# Fitting an antibody to a BlaI/MecI/CopY family regulator

How does a binder grip a surface that mixes exposed hydrocarbon with charges of both signs? Covering leucine and tyrosine side chains can pay well, but any charged group stripped of water along the way needs a new partner. That is the problem posed by this site on a BlaI/MecI/CopY family transcriptional regulator from the PVC group of bacteria.

Target sequence: MDRCEPDKLSRRERQIMDLLFENKELSALDVQERMEDAPGYSAVRTMLRLLEEKGHVTHRTSGRKYLYTPVQSRRSASRGAMRRLLNTFFDNSAEQAIASLLDISSGKLNPEEYGRLSALIEKAKRR

Starting antibody Fv: VH: EVQLLESGGGLVQPGGSLRLSCAASGISLSSNGWMYWVRQAPGKGLEWIGSIELGDNPETYYADSAKGRFTISRDNSKNTLYLQMNSLRAEDTAVYYCARTTKRTRYHMALWGQGTLVTVSS VL: DIQMTQSPSSLSASVGDRVTITCQASESVESILFAWYQQKPGKAPKLLIYRASTLQSGVPSRFSGSGSGTDFTLTISSLQPEDFATYYCQQLFYGEEVWATFGGGTKVEIK

Co-folded model of the target and the binder:
Amino acid sequence: MDRCEPDKLSRRERQIMDLLFENKELSALDVQERMEDAPGYSAVRTMLRLLEEKGHVTHRTSGRKYLYTPVQSRRSASRGAMRRLLNTFFDNSAEQAIASLLDISSGKLNPEEYGRLSALIEKAKRR
Amino acid sequence: EVQLLESGGGLVQPGGSLRLSCAASGISLSSNGWMYWVRQAPGKGLEWIGSIELGDNPETYYADSAKGRFTISRDNSKNTLYLQMNSLRAEDTAVYYCARTTKRTRYHMALWGQGTLVTVSS
Amino acid sequence: DIQMTQSPSSLSASVGDRVTITCQASESVESILFAWYQQKPGKAPKLLIYRASTLQSGVPSRFSGSGSGTDFTLTISSLQPEDFATYYCQQLFYGEEVWATFGGGTKVEIK
């Protein structure tokens, strides 16, 4: 049983994975404290155990509690999330996704930020 | 208004059994949260006896002094928590409180009943 | 198990005095699971402070809590006659096992 498939996670499991990617490592209590409309403590522990059985998280023991971390790197996970977003909302079109991001950012980017974005586009065009 | 009311205390002989009730009003025991049993022997401090996490699959936890002898259970239809006490000993003599969390406190004993006295003596 | 040691075990103070009660845990505890309770004779305990420093609703602002790790403090900035009570610290533990421990209590007497 290897590496996670984030697209097959329940809503609650996805919330947990997002929290683990945002933080170095979390106990079950830490996860519960950070979840919106958190389920009970026992339910969070069960979800963490199931995520571990599915290969998405691992843990280490610290005193009398477990500290959980994601198995997949943050970089690898973000690529998967971007792919899912492209598939779901943008017909696998990077152009449509970028247009949407620029629209959301309308008026929030300064000239230096536009310059850096243009440079990224130019870099991408070169092979 | 939220209230917890314990009942079922009384005089019992060593080795006997007793079931305490904690009736809740103004708050549902089917909601997420925690409930606790805490006792206080005469002239002594507070002692945690056990906990139950409310919800669909409740989990219970017990102090060493209670393991194997005491059982916490819940009846959602009566909105009542129970403490079944078996193999009672003189050192179990105490006032027994039930307590509950609120959404704001999440883990802590924000709501307390008035207590019910259990006396274990010959 | 985690032992909770309160100091002092009792004290006498005058109305208006600043009162400080300490609680030392035998090992580090989570501040979000640390609380203080007040108990008057013949009454149930009452939650004063939770998450180490958050006042419970209805508790006067003269009460405050601080600390983290192993050392926690309850302060009453100006003692009032209704503050005659016994005070208990408490930790909760949430790991693979779940339990709670109260301190031995601090009795505050008004001179």

Antibody residues carry HC or LC, for heavy or light chain, and all others belong to the target. Numbering is sequential along each chain, with no antibody scheme applied. All structures and binding outcomes here come from computation, not measurement.

The target presents L29, D30, Q32, E33, Y41, S42 and R45 on helices, K65, Y66 and Y68 on strands, and G40 and R64 in loops. Each variant is compared with the parent sequence, meaning the best design so far.

## 1. LC G95D

Problem: What happens when this CDR-L3 glycine gains an acidic side chain?

Solution: The variant is predicted to bind worse and is dropped. LC D95 keeps the glycine's backbone hydrogen bond to Y41, adds hydrogen bonds to R45 and the Y66 backbone, and rests against K65. LC I2 also reaches R64, but LC Y94 loses touch with L29. The side chain may displace the loop, costing more than the new contacts repay.

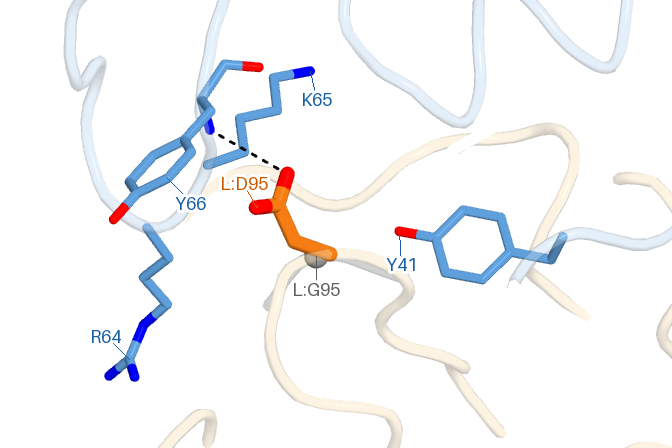
LC G95D near Y41, R64, K65 and Y66, with the old side chain gray, the new one orange and target residues blue. Dashes in these pictures mark polar contacts in a single prediction; the description keeps to bonds found in a majority of the models.

## 2. HC Y107R

Problem: Can arginine replace this tyrosine in CDR-H3?

Solution: The mutation is computed to be favorable, and the variant becomes the parent sequence. Both residues lie against L29 and E33 and hydrogen bond to Q32, but arginine turns a hydrogen bond with E33 into a salt bridge. Its long stem preserves the packing while its charged tip probably supplies the gain.

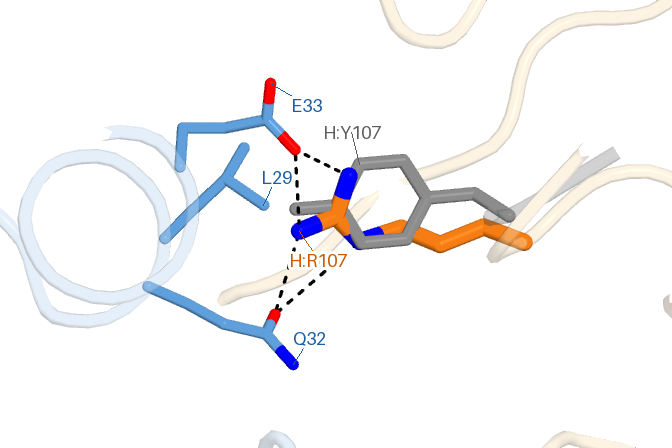
HC Y107R beside target L29, Q32 and E33.

## 3. HC E53R/E59I

Problem: How does CDR-H2 respond to trading two glutamates for arginine and isoleucine?

Solution: Predicted binding is far worse, so the parent sequence stays. HC E53 normally lies against G40 and Y41 and hydrogen bonds to S42 and the backbone of Y41 and S42, while HC E59 touches S42. The variant cannot be placed reliably on the target. Arginine is a poor substitute for a hydrogen bond acceptor, a plausible cause, though either mutation could contribute.

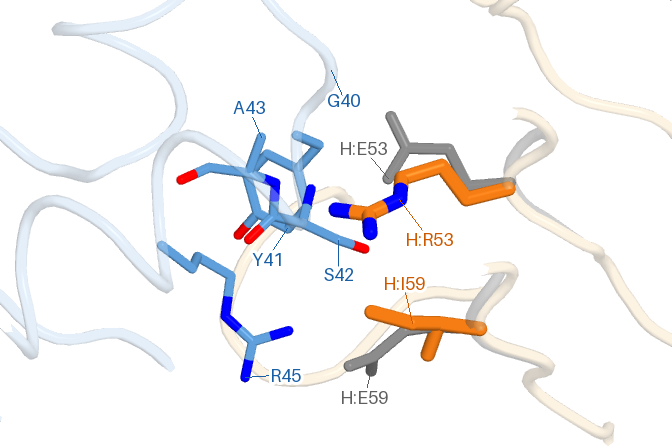
HC E53R/E59I laid onto the parent's pose, near target G40, Y41, S42 and R45.

## 4. HC R106H with LC L33N/Y94W

Problem: What follows from introducing histidine, asparagine and tryptophan across three loops?

Solution: The combination is computed to be strongly unfavorable and is discarded. In the parent, HC R106 pairs with E33, LC L33 covers L29, and LC Y94 contacts both L29 and Y41. No dependable model of the new complex emerges. A polar amide and a larger ring may spoil the fit around L29, but the effects cannot be separated.

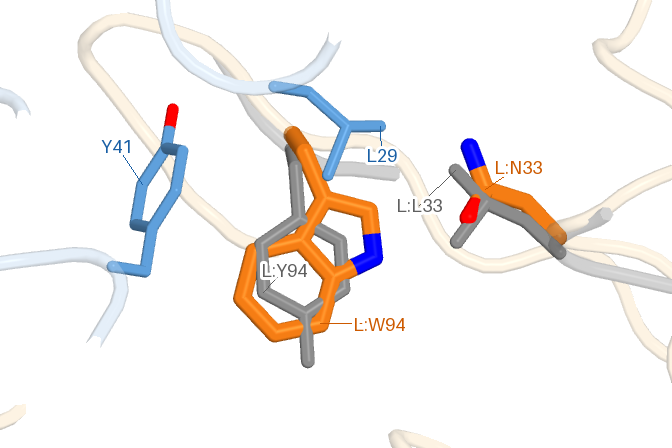
LC L33N/Y94W with target L29 and Y41.

## 5. LC F93Y/G95D/E96Y

Problem: How does CDR-L3 fare with two new tyrosines and an aspartate?

Solution: It is predicted to bind much worse, leaving the parent unchanged. LC Y93 adds hydrogen bonds to the R64 and K65 backbone, and LC D95 again reaches K65 and Y66 as LC Y94 leaves L29. LC Y96 still touches Y66 but loses the glutamate's salt bridge to R45 and its backbone hydrogen bonds with R45 and R64. Those losses may compound the cost of LC G95D.

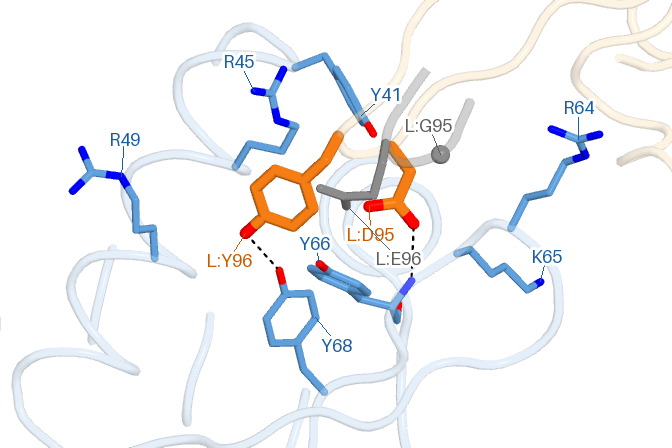
LC G95D/E96Y among target Y41, R45, R64, K65 and Y66.

## 6. HC R107V

Problem: What does a small, branched hydrocarbon do at this position?

Solution: Valine is computed to be highly unfavorable, and arginine stays. The variant has no trustworthy bound arrangement. Unlike arginine or tyrosine, valine has neither length nor a polar tip, so it presumably cannot cover L29 while bonding to Q32 and E33.

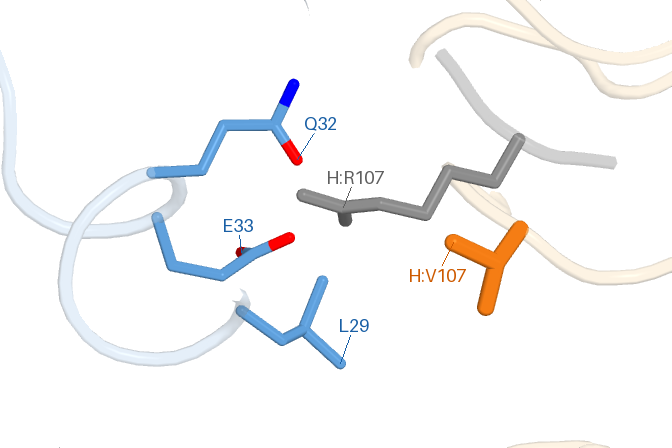
HC R107V alongside target L29, Q32 and E33.

## 7. LC E30K

Problem: What is the effect of reversing this charge in CDR-L1?

Solution: Predicted binding is about the same, and the mutation is not kept. Glutamate pairs with K65 while sitting near the like charge of D30. Lysine pairs with D30, sits near K65 and also touches L29. Either charge meets both attraction and repulsion, which may explain the tie.

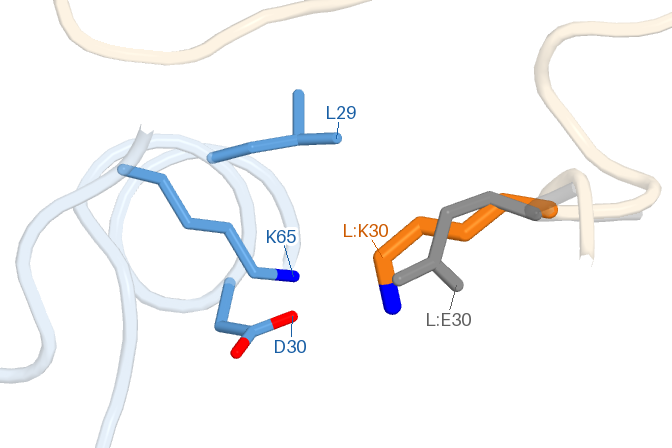
LC E30K near target L29, D30 and K65.

## 8. HC R106K with LC F93V

Problem: What if one positive residue replaces another while a phenylalanine shrinks to valine?

Solution: The pair is computed to be roughly neutral, so the parent stands. HC K106 maintains the salt bridge to E33, whereas LC V93 only grazes R64, which the ring lay against. Both may be harmless, or their effects may cancel.

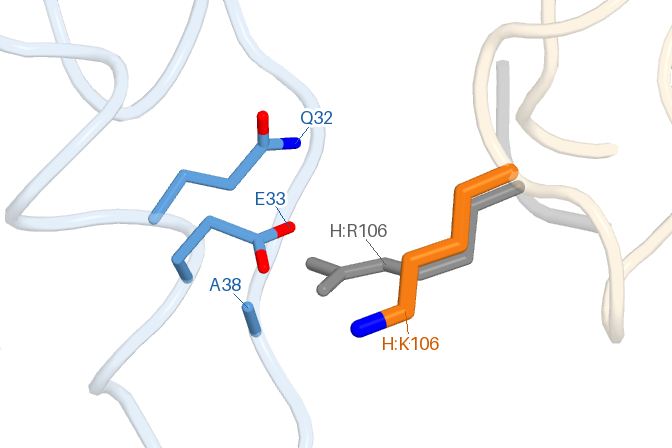
HC R106K with target Q32, E33 and A38.

## 9. LC F93V

Problem: What does the valine do by itself?

Solution: The variant is predicted to bind about as well as the parent and is set aside. Contact with R64 again dwindles, suggesting that this packing contributes little. By inference, HC R106K is also close to neutral.

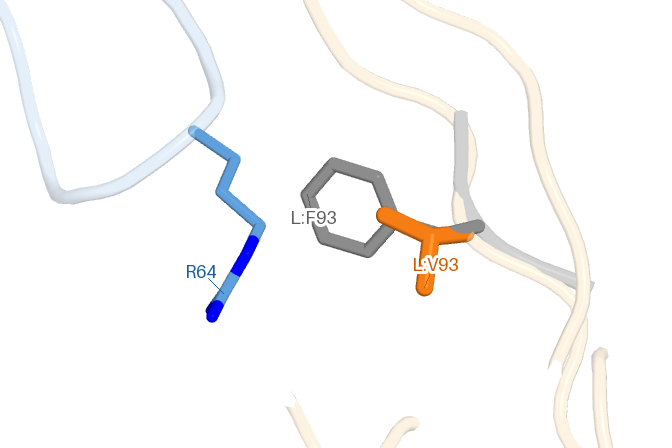
LC F93V next to target R64.

## 10. HC R106Q

Problem: How does an uncharged amide compare with this CDR-H3 arginine?

Solution: Computed binding hardly changes, and the parent is retained. The salt bridge to E33 disappears, and glutamine finds no lasting partner. E33 also pairs with HC R107 and LC R51 in the parent, so this bridge may be redundant.

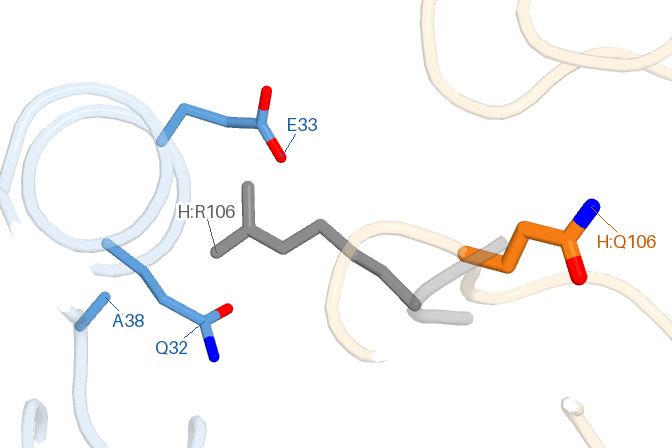
HC R106Q near target Q32, E33 and A38.

## 11. HC N32Y with LC G95Q

Problem: What comes of enlarging one residue in CDR-H1 and another in CDR-L3?

Solution: The combination is computed to be unfavorable and is not adopted. HC Y32 touches G40 and hydrogen bonds to the Y41 backbone, where asparagine had no stable contact. LC Q95 reaches K65, but LC Y94 loses L29 and LC E96 loses its backbone hydrogen bond to R45. The resemblance to LC G95D suggests loop displacement, although neither mutation is tested alone.

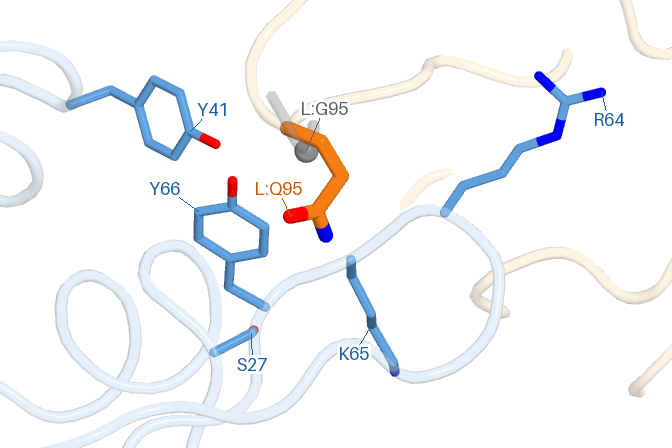
LC G95Q amid target Y41, R64, K65 and Y66.

## 12. HC R106K with LC Y94F

Problem: What happens when the lysine is paired with removal of a tyrosine hydroxyl?

Solution: This variant is predicted to bind better, and both mutations enter the parent sequence. HC K106 keeps the E33 salt bridge. LC F94 keeps the packing on L29 and Y41 and the backbone hydrogen bond to Y41, so the contacts do not explain the gain. Since the lysine looked neutral earlier, phenylalanine is the likelier source, perhaps because it has no hydroxyl to strip of water.

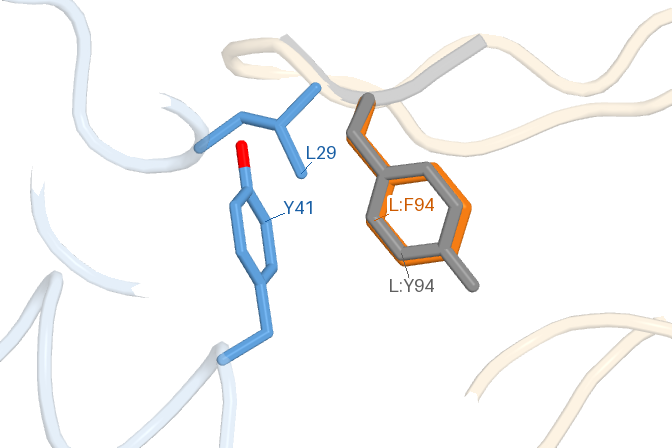
LC Y94F with target L29 and Y41.

## 13. LC E27D/F94Y/G95P

Problem: How does the light chain handle a shorter acid, a restored hydroxyl and a proline?

Solution: A far worse binder is predicted, and all three mutations are dropped. LC D27 loses the glutamate's salt bridge to R64, while LC Y94 keeps the phenylalanine's contacts. LC P95 holds the backbone bond to Y41 and presses against R64 and K65, as LC F93 leaves R64. Proline may constrain the loop awkwardly, but any of the three could contribute.

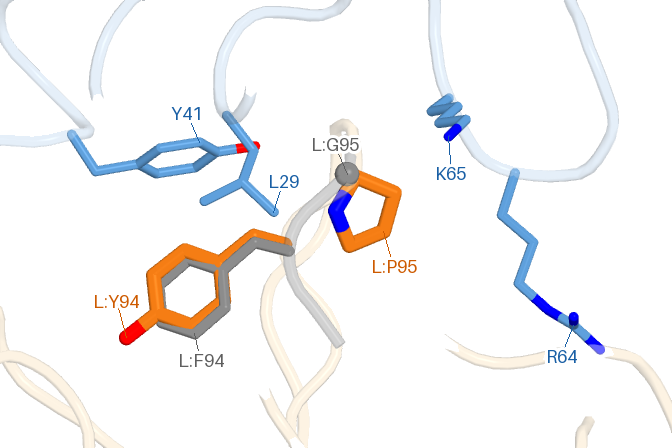
LC F94Y/G95P near target L29, Y41, R64 and K65.

## 14. LC E30Y/I32V

Problem: What results from adding a ring and trimming an isoleucine in CDR-L1?

Solution: The pair is computed to be unfavorable, so the parent remains. LC Y30 gives up the K65 salt bridge and touches L29. LC V32 loses the isoleucine's contact with L29 and only brushes E33, and HC K106 also lets go of E33. Since variants 7 and 10 tolerate losing those bridges, looser packing or a poorly fitting ring is the likelier cause.

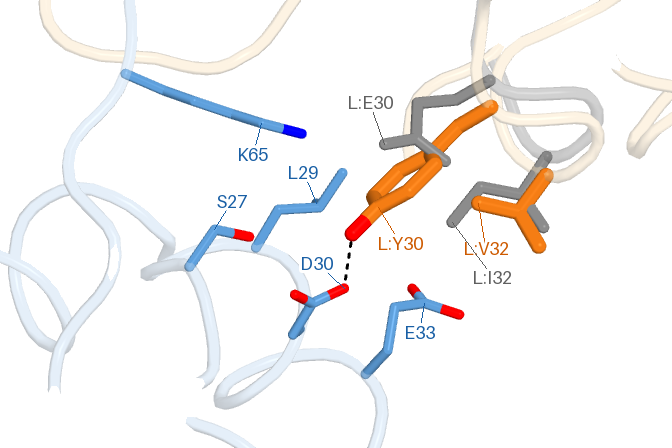
LC E30Y/I32V beside target L29, D30, E33 and K65.

## 15. LC F93V

Problem: How does this valine behave now that its neighbor is LC F94?

Solution: It is again computed to be about neutral and is not carried forward. This time valine does pack against R64, and LC E30 sits near the like charge of D30. An aromatic ring seems unnecessary here.

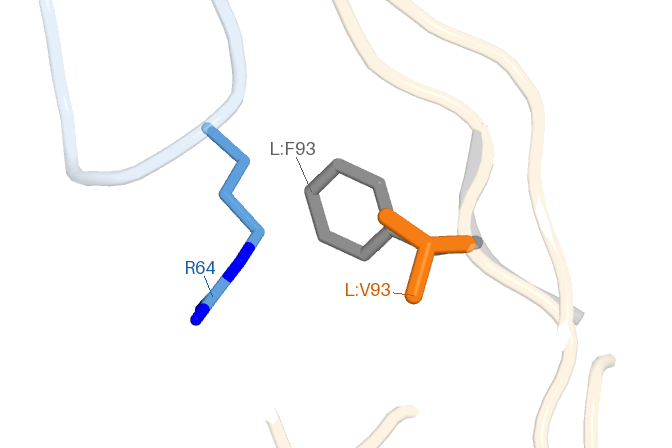
LC F93V and target R64.

## 16. HC R107Y with LC G95D/E96D

Problem: What if tyrosine returns to CDR-H3 while CDR-L3 takes two aspartates?

Solution: The variant is predicted to bind far worse and is rejected. HC Y107 reduces the E33 salt bridge to a hydrogen bond, and LC D95 again reaches R45, K65 and Y66. LC D96 keeps the R45 salt bridge and adds a hydrogen bond to Y66, but loses the backbone bonds with R45 and R64. The first two mutations each look costly from earlier comparisons, so the share of LC E96D is unclear.

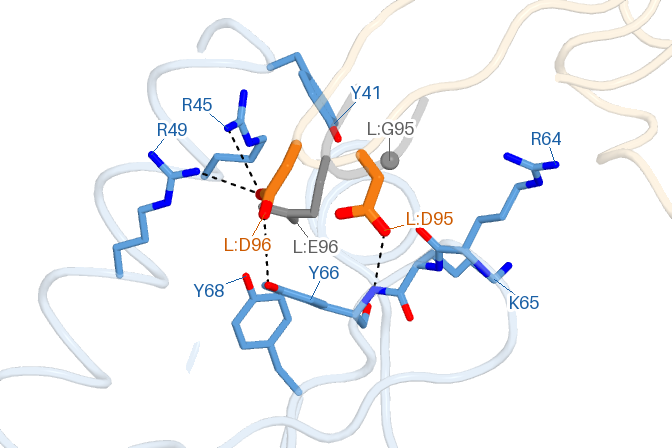
LC G95D/E96D among target Y41, R45, R64, K65 and Y66.

## 17. HC G55P with LC R51K/W99L

Problem: What is the effect of a proline in CDR-H2 together with two smaller light chain residues?

Solution: Binding is predicted to be better, and all three mutations are kept. Neither glycine nor proline at HC 55 holds a contact with the target. LC K51 loses the arginine's salt bridge to E33, and LC L99 loses the tryptophan's contact with R64. Elsewhere, HC N57 gains a hydrogen bond to S42, and LC E30 lies close to D30. Proline may steady CDR-H2, but no mutation can be credited individually.

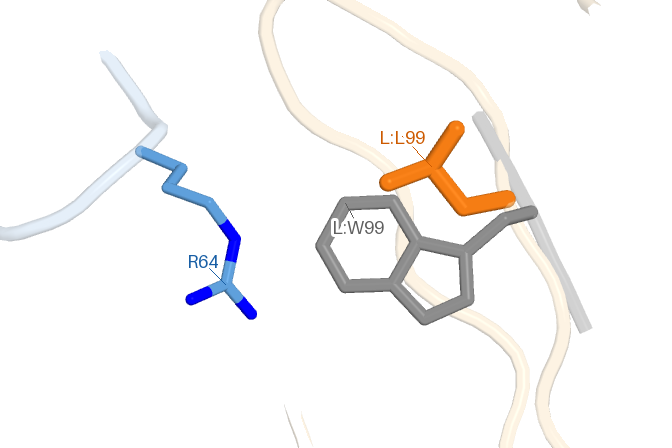
LC W99L near target R64.

## What the target asks of a binder

Variant 17 is the best design overall, carrying HC G55P/R106K/Y107R and LC R51K/Y94F/W99L. Its interface is modelled with confidence, and it is predicted to bind far better than the starting antibody.

Final sequence: VH: EVQLLESGGGLVQPGGSLRLSCAASGISLSSNGWMYWVRQAPGKGLEWIGSIELPDNPETYYADSAKGRFTISRDNSKNTLYLQMNSLRAEDTAVYYCARTTKRTKRHMALWGQGTLVTVSS VL: DIQMTQSPSSLSASVGDRVTITCQASESVESILFAWYQQKPGKAPKLLIYKASTLQSGVPSRFSGSGSGTDFTLTISSLQPEDFATYYCQQLFFGEEVLATFGGGTKVEIK

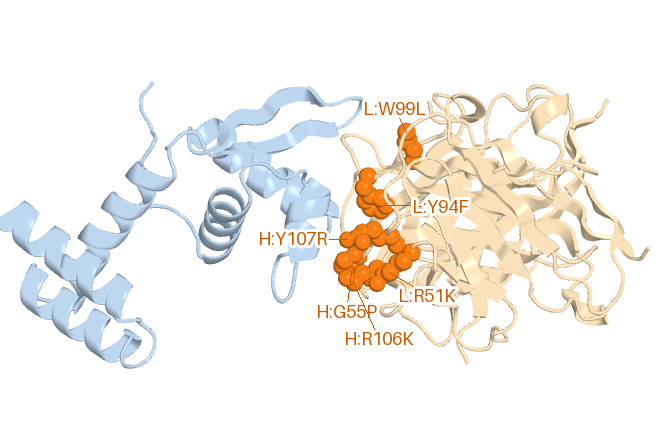
The final complex, with the target pale blue, the antibody pale orange and side chains that differ from the start shown as orange spheres.

The predictions favor nonpolar cover for L29 and Y41, supplied by LC F94 with LC L33, LC V98 and HC W34. At HC 107 they favor a long, positive side chain that spans L29, Q32 and E33. The best model also uses HC E53 to hydrogen bond around Y41 and S42, and LC E96 to pair with R45 and contact R64 and Y66, though neither is tested alone.

There appears to be more freedom at HC 106, at LC 93 and in the sign of the charge at LC 30. The predictions argue against a short hydrocarbon at HC 107 and against replacing glycine at LC 95, where every variant tried fares worse despite making new contacts. They also suggest caution with mutations that disturb the CDR-H2 acids or the packing around L29.